Side-chain replacements in a minibinder against an actinomycete RelE/StbE

The site on the mRNA interferase RelE/StbE from Actinomycetota posed a problem of mixed chemistry. Arginines lay among aspartates and small nonpolar patches, so a binder had to accommodate both signs of charge while covering the hydrocarbon between them. All structures and outcomes described here are model predictions, and none was tested experimentally.

Target sequence: MSLPLRWHDDVPADLRRVRERFGAEAFEQARQVITSLPGDPLLGDWLTDHPGTGDLSTCRKVKSGPDEIAPDGTNLGPALRLVYRLLPSNTDVQQVEVLCIAPRRDLIAYAVAAARLQ

Starting 94-residue binder: QEEPDDDDDDGPESKLFYKLYMEVMKALRERREEFIKEGLSPKEMFEEYTKDIKKIVEKKVEEEGIPEEEGEDILRAMREIAKREVKEIERALQ

This is the structural model for those sequences.
């Protein structure tokens, strides 16, 4: 069964930015995650309230994109986060809403998602 | 087993962003009453907030040697926060 899918108005711009900065493969990977969510809404990891960005407890994230390597050589894992929420809640799932796709570093994806939840 | 997965993936580098977030929020709050008193439109408020945020972020980027691309991502995130603040002011004025 496939749930209704919607996305924040600025998500298409997020995808274009992913393509420009991380390439076509990263863009396609993000697009495939988005199209898979209606059929697999619990795919992402559940998020919490975060004091530096806001309350993301209704949201989930999917790791995406190429691995990011720290200056000291540490592999930080996939560079991007796709943040989405389940409506009306994680326990009563009737719709999927994608909030953003953005870099993980510096909490950027989470700050953007929290700001868009308004 | 499903359990919340908070921001542990972002590690210690998130401390810089947290400091910037707090500085930006302080600056935005300090100007909120001024905007209401002056009767600025939502567009004007957002433009003023963007100028404030740009100064703060560009100064920190220079001080910390943050790469240009990372600085632009930070600025974009803070502008999303400014949009939220303008919406909150609008709701408060209803």
């Amino acid at each position: 069964m496939s749930l209704p899918l919607r996305w924040h108005d600025d998500v298409p711009a997020d995808l274009r930015r992913v393509r420009e900065r991380f390439g076509a493969e990263a863009f396609e990977q993000a697009r495939q995650v988005i199209t898979s969510l209606p059929g697999d809404p619990l795919l992402g990891d559940w998020l919490t309230d975060h004091p530096g960005t806001g309350d993301l407890s209704t949201c989930r994230k999917v790791k995406s994109g190429p691995d990011e390597i720290a200056p000291d050589g540490t592999n930080l894992g996939p560079a991007l986060r796709l943040v989405y929420r389940l409506l009306p809640s994680n326990t009563d799932v009737q719709q999927v809403e994608v909030l953003c796709i953005a870099p993980r570093r510096d909490l950027i994806a989470y700050a953007v998602a929290a700001a868009r939840l308004q | 087993q499903e359990e919340p997965d908070d921001d542990d993936d972002d590690g210690p580098e998130s401390k810089l962003f947290y400091k910037l977030y707090m500085e930006v929020m302080k600056a935005l709050r300090e100007r909120r009453e001024e905007f209401i008193k002056e009767g600025l439109s939502p567009k004007e408020m957002f433009e003023e907030y963007t100028k404030d945020i740009k100064k703060i972020v560009e100064k920190k980027v220079e001080e910390e040697g943050i790469p240009e691309e990372e600085g632009e991502d930070i600025l974009r995130a803070m502008r999303e926060i400014a949009k939220r603040e303008v919406k909150e002011i609008e709701r408060a004025l209803q």

The binder met the target through an acidic N-terminal loop and its first and third helices. Each mutant was built from the current lead, initially the starting design, and compared with it. Replaced positions always belong to the binder.

The first mutant was Y21T/E70Q. Y21 had rested on target G52, and E70 against target R105 and the like-charged D106. Our model suggested that the pair hindered recognition of the target. No reliable pose emerged, so neutralizing position 70 was not enough, at least alongside a smaller residue at 21.

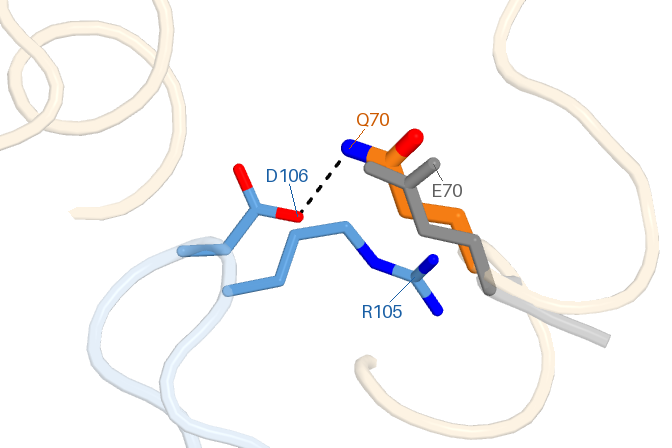
E70Q near target R105 and D106, with the old side chain gray, the new one orange and target residues blue, as in all close-ups. Dashes in these pictures mark polar contacts in a single prediction; the text counts only contacts that most of the models share.

In E3L/E80Y, E3 had only grazed target W46, whereas E80, near target D10, had packed on target V112 and formed a salt bridge with R116. Predicted binding worsened greatly, and the binder could not be placed with confidence. Tyrosine cannot form that bridge, which may have mattered more than the peripheral replacement.

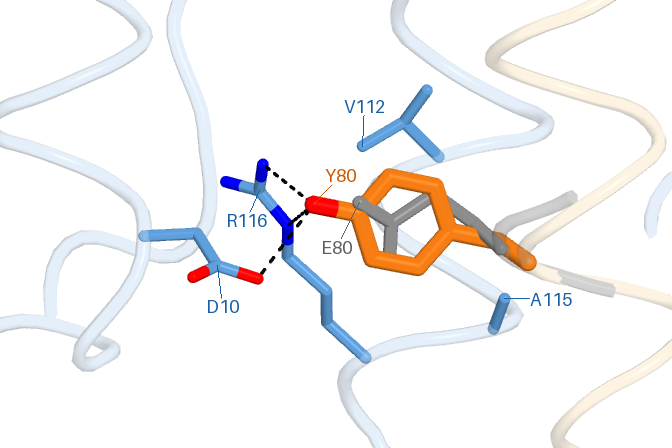
E80Y with target D10, V112, A115 and R116.

Y21F/E70D removed the hydroxyl from the ring over target G52 and shortened the acid beside target R105 and D106. This mutant was predicted to be much the weaker binder, with no dependable pose. Aspartate kept a negative charge with less reach for packing, a possible but unisolated cause.

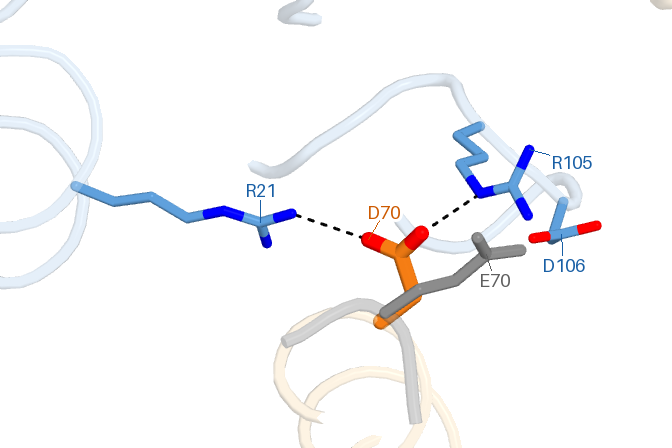
E70D with target R21, R105 and D106.

D9M/D73S replaced D9, which had no stable partner, and D73, which bridged target R21 and R105 and packed on I108. Carrying these replacements, the binder was severely impaired in modelled binding. Its placement became uncertain, plausibly because serine offered the arginines no countercharge.

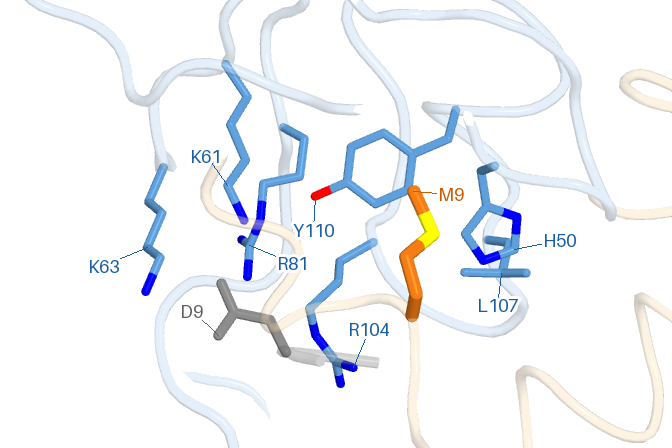
D9M, laid onto the earlier design's pose, with target H50, K61, K63, R81, R104, L107 and Y110.

K83R/E88L altered a lysine paired with target D10 and a glutamate that brushed target Q118. Under these replacements, predicted affinity scarcely moved, and the lead was retained. Neither new residue held a lasting contact, suggesting that the bridge to D10 contributed little.

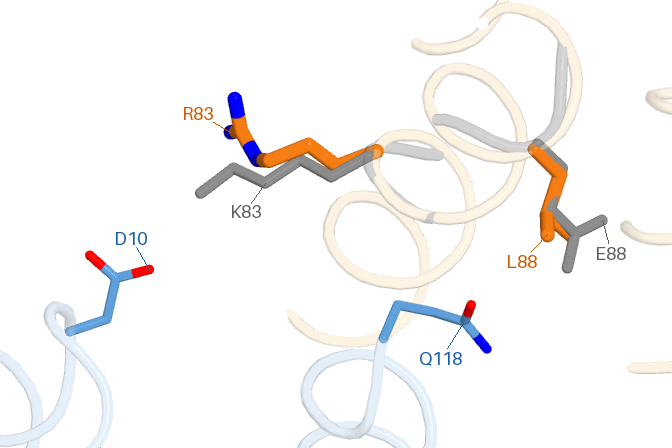
K83R and E88L with target D10 and Q118.

P4Y/R84Y placed tyrosines where P4 had lain against target W46 and T48, and R84 against target Q118. Our model suggested that this hindered recognition. The complex was poorly defined; losing proline's rigidity may have loosened the loop, although R84Y could also have been responsible.

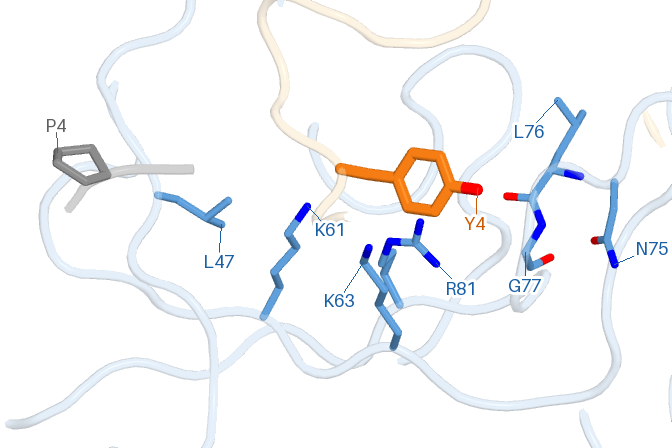
P4Y, laid onto the earlier design's pose, with target L47, K61, K63, N75, L76, G77 and R81.

D73M/I81S replaced the aspartate between target R21 and R105, together with an isoleucine at the margin of target A115. Computed binding worsened sharply, leaving no trustworthy pose. Methionine, like serine, lacks a carboxylate, which suggested that hydrocarbon near target I108 was no substitute for charge.

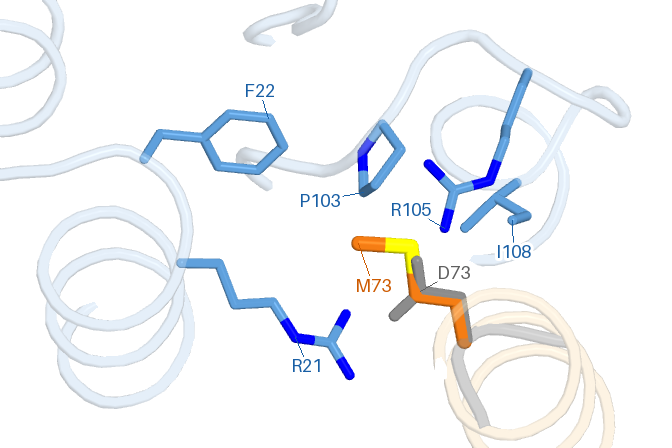
D73M, laid onto the earlier design's pose, with target R21, F22, P103, R105 and I108.

E80L/I81L changed the glutamate contacting target V112 and R116 and its neighbor, which just reached target A115. The mutant was predicted to be by far the weaker binder and had no well-defined placement. Leucine might suit V112, but the likely cost was again the lost pairing with R116.

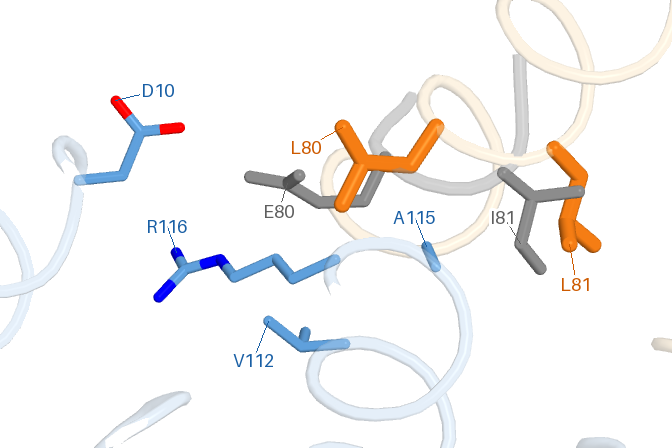
E80L and I81L with target D10, V112, A115 and R116.

In P4Y/S14I, the proline on target W46 and T48 was replaced along with a serine that touched target L107. The binder was impaired in predicted binding, and its orientation was unresolved. P4Y had now appeared with different partners and similar results, implicating it without isolating it.

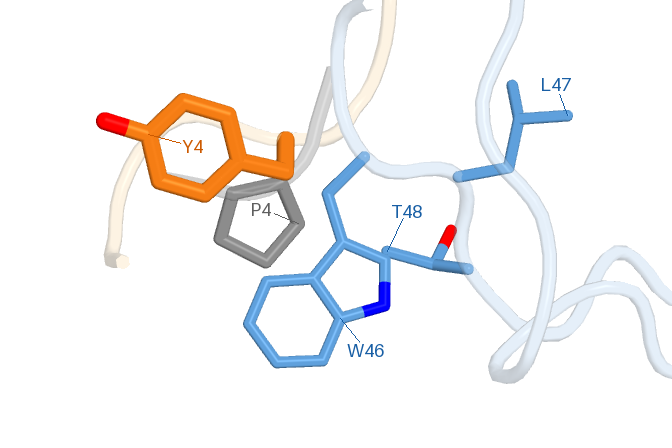
P4Y with target W46, L47 and T48.

E13D/A77I shortened the acid bridging target R104 and enlarged an alanine lightly touching target I108, A111 and V112. Modelled affinity moved steeply downward, and no credible pose remained. Isoleucine may have been too bulky for the gap between the helices, or aspartate too short for R104.

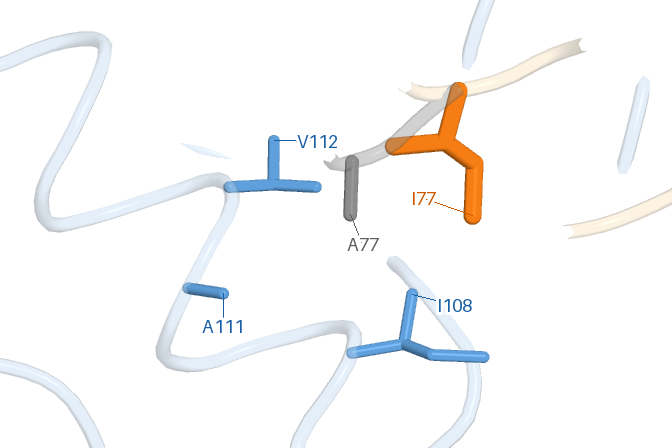
A77I with target I108, A111 and V112.

E69K/E70L removed adjacent acids, E69 paired with target R21 and E70 lying against target R105 and D106. Our model suggested that recognition was strongly hindered. The binder was not reliably positioned, perhaps because lysine faced an arginine while leucine gave the charged loop no polar partner.

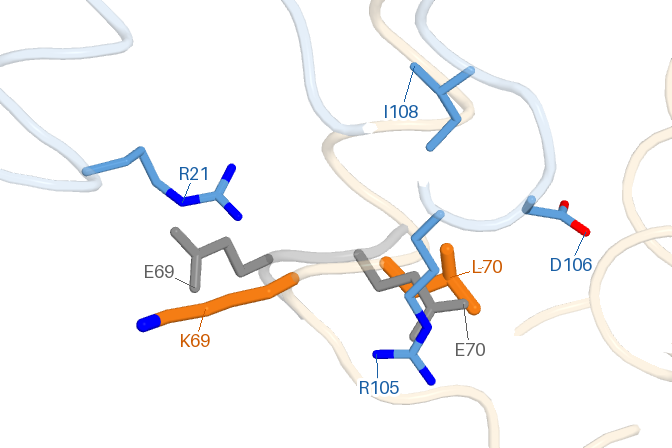
E70L and E69K with target R21, R105, D106 and I108.

E2H/Y21R replaced the glutamate bridging target R60 and the tyrosine over target G52. Predicted binding held, and the lead stayed unchanged. The new arginine packed on target G52 and T53 and hydrogen-bonded to their backbone, while binder Y18 reached target P51. However, H2 found no regular partner, and binder P4 and D5 lost their contacts with target W46. Gains on the helix may have offset losses in the loop.

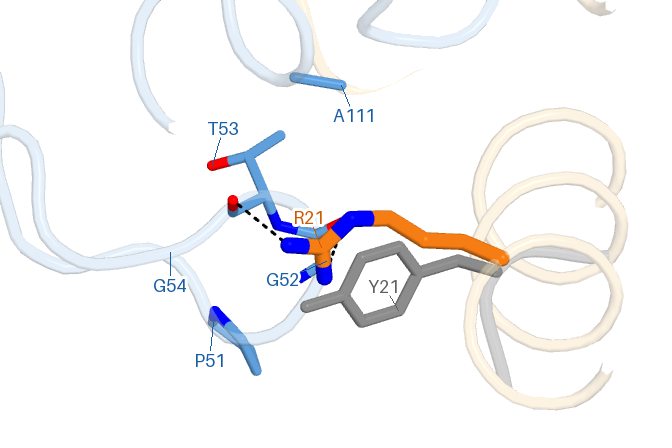
Y21R with target P51, G52, T53, G54 and A111.

D5F/E80R changed D5, which lay against the like-charged target D45 and shared a backbone hydrogen bond with W46, and E80, the partner of target R116. This mutant was predicted to be a far weaker binder, without a secure pose. Charge reversal probably repelled R116; aromatic, aliphatic and basic residues at 80 had all fared badly, though never alone.

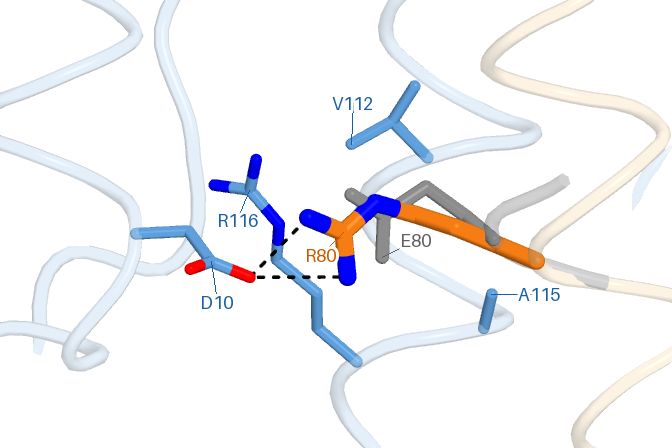
E80R with target D10, V112, A115 and R116.

In R76M/K87R, R76 had pressed on target R17 with target R21 also close, and K87 had made no persistent contact. Carrying this pair, the binder was improved in predicted binding and became the current lead. M76 packed on target V112, R87 hydrogen-bonded to the backbone of target A115, and binder F17, I74 and A77 settled against target I108. Relief of repulsion among the arginines may have allowed closer nonpolar packing, though the new hydrogen bond could share the credit.

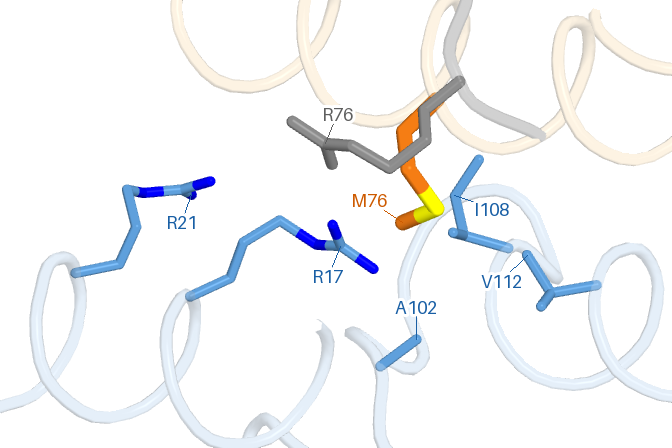
R76M with target R17, R21, A102, I108 and V112.

Y21H/E70R was built on that lead, in which Y21 no longer held a steady contact and E70 still lay against target R105 and D106. Computed affinity moved upward, and both replacements were carried forward. H21 hydrogen-bonded to the backbone of target G52, and R70 formed a salt bridge with D106, although it sat near R105 and binder D73 lost its bridge to that residue. Unlike glutamine, aspartate or leucine, arginine could offer D106 an opposite charge, a plausible advantage that was not separated from the effect of H21.

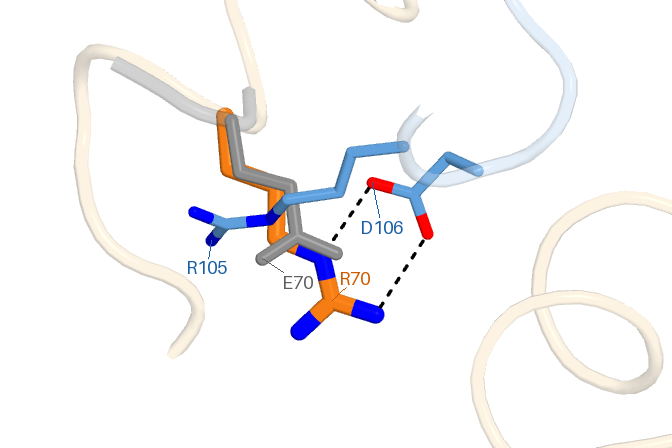
E70R with target R105 and D106.

D73S/A77V replaced two residues packed on target I108, of which D73 still bridged target R21. Our model suggested that recognition was greatly hindered, and it gave no convincing pose. The result fitted both earlier suspicions, that position 73 needed its acid and that 77 had little room for a branched side chain.

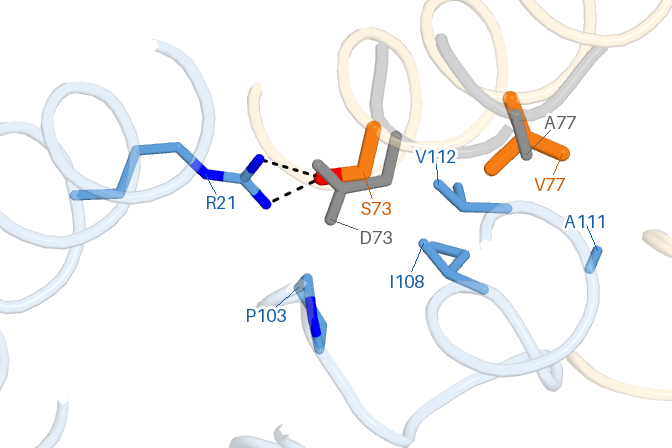
A77V and D73S with target R21, P103, I108, A111 and V112.

E13N/I74Y altered E13, paired with target R104 but close to D106, and I74, which rested on target I108. Modelled binding held, and the mutant was not adopted. Y74 packed on I108 and D106 and hydrogen-bonded to the latter, whereas N13 only skimmed D106. Binder R70 lost its packing on D106 and A77 its packing on I108, so the tyrosine appeared to redistribute contact more than add to it.

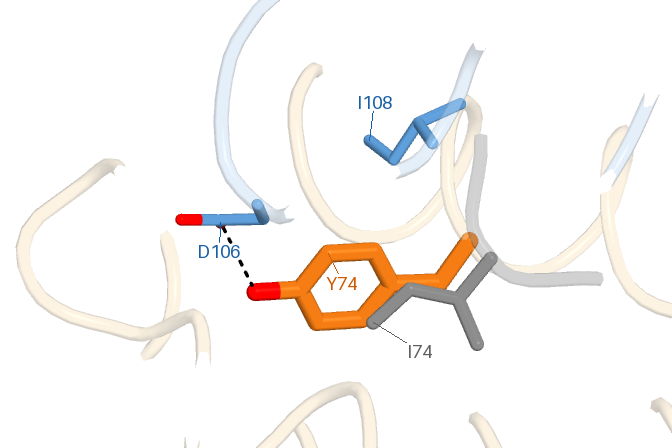
I74Y with target D106 and I108.

S14N/E69Q replaced a serine that by then hardly reached target L107 and the glutamate bridging target R21. The mutant was predicted to be the stronger binder and became the current lead. N14 packed on L107, Q69 stayed against R21 without a salt bridge, and binder E2 gained packing on target W46. Asparagine may have filled a small gap, while glutamine preserved contact without the positive charge of the earlier lysine. The contacts did not show which mattered more.

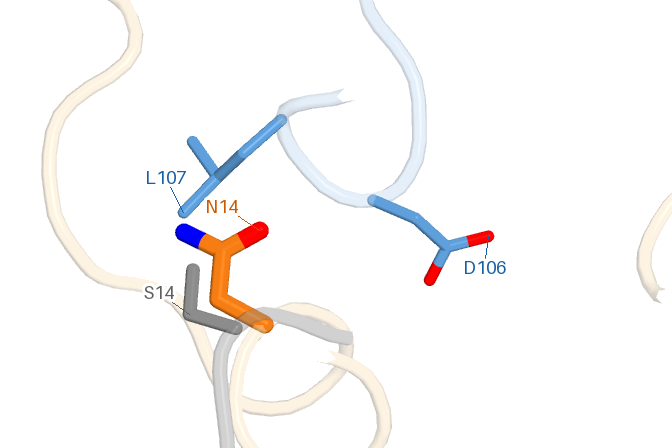
S14N with target D106 and L107.

That mutant was the best design overall, carrying S14N/Y21H/E69Q/E70R/R76M/K87R. It had a confidently modelled interface and far better predicted binding than the start.

Final sequence: QEEPDDDDDDGPENKLFYKLHMEVMKALRERREEFIKEGLSPKEMFEEYTKDIKKIVEKKVEEEGIPEQRGEDILMAMREIAKREVREIERALQ

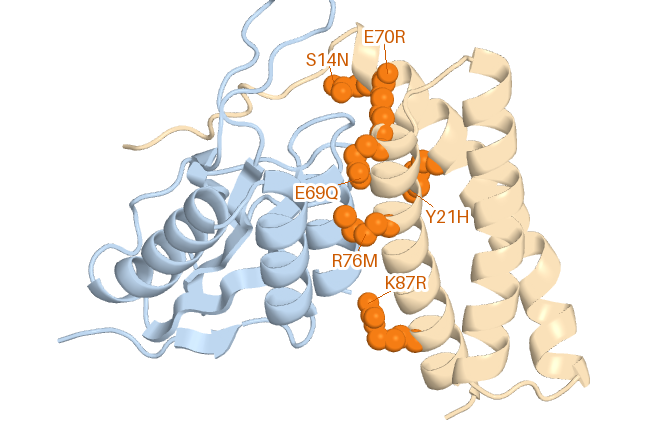
The final complex, with the target pale blue, the binder pale orange and side chains that differ from the start as orange spheres.

The predictions favored a nonpolar center surrounded by individually matched charges, although paired replacements left each attribution tentative. Binder F17, I74, M76 and a small A77 covered the target patch formed by L107, I108, A111 and V112, with N14 and Y18 also on L107. Acids were favored at 73 and 80, facing target R21 and R116, and arginine at 70, facing target D106. Neutral glutamine sufficed at 69, and R87 reached the backbone of target A115. Histidine at 21 could hydrogen-bond to target G52, though that contact did not persist in the final model. In the binder's loop, P4 lay on target W46 and T48, while D7 paired with target K61 and K63, and D8 with K61 and R81. The predictions argued against removing the acids at 73 or 80, enlarging A77, replacing P4 with tyrosine, or placing positive charge at 69 or 76 beside the target's arginines.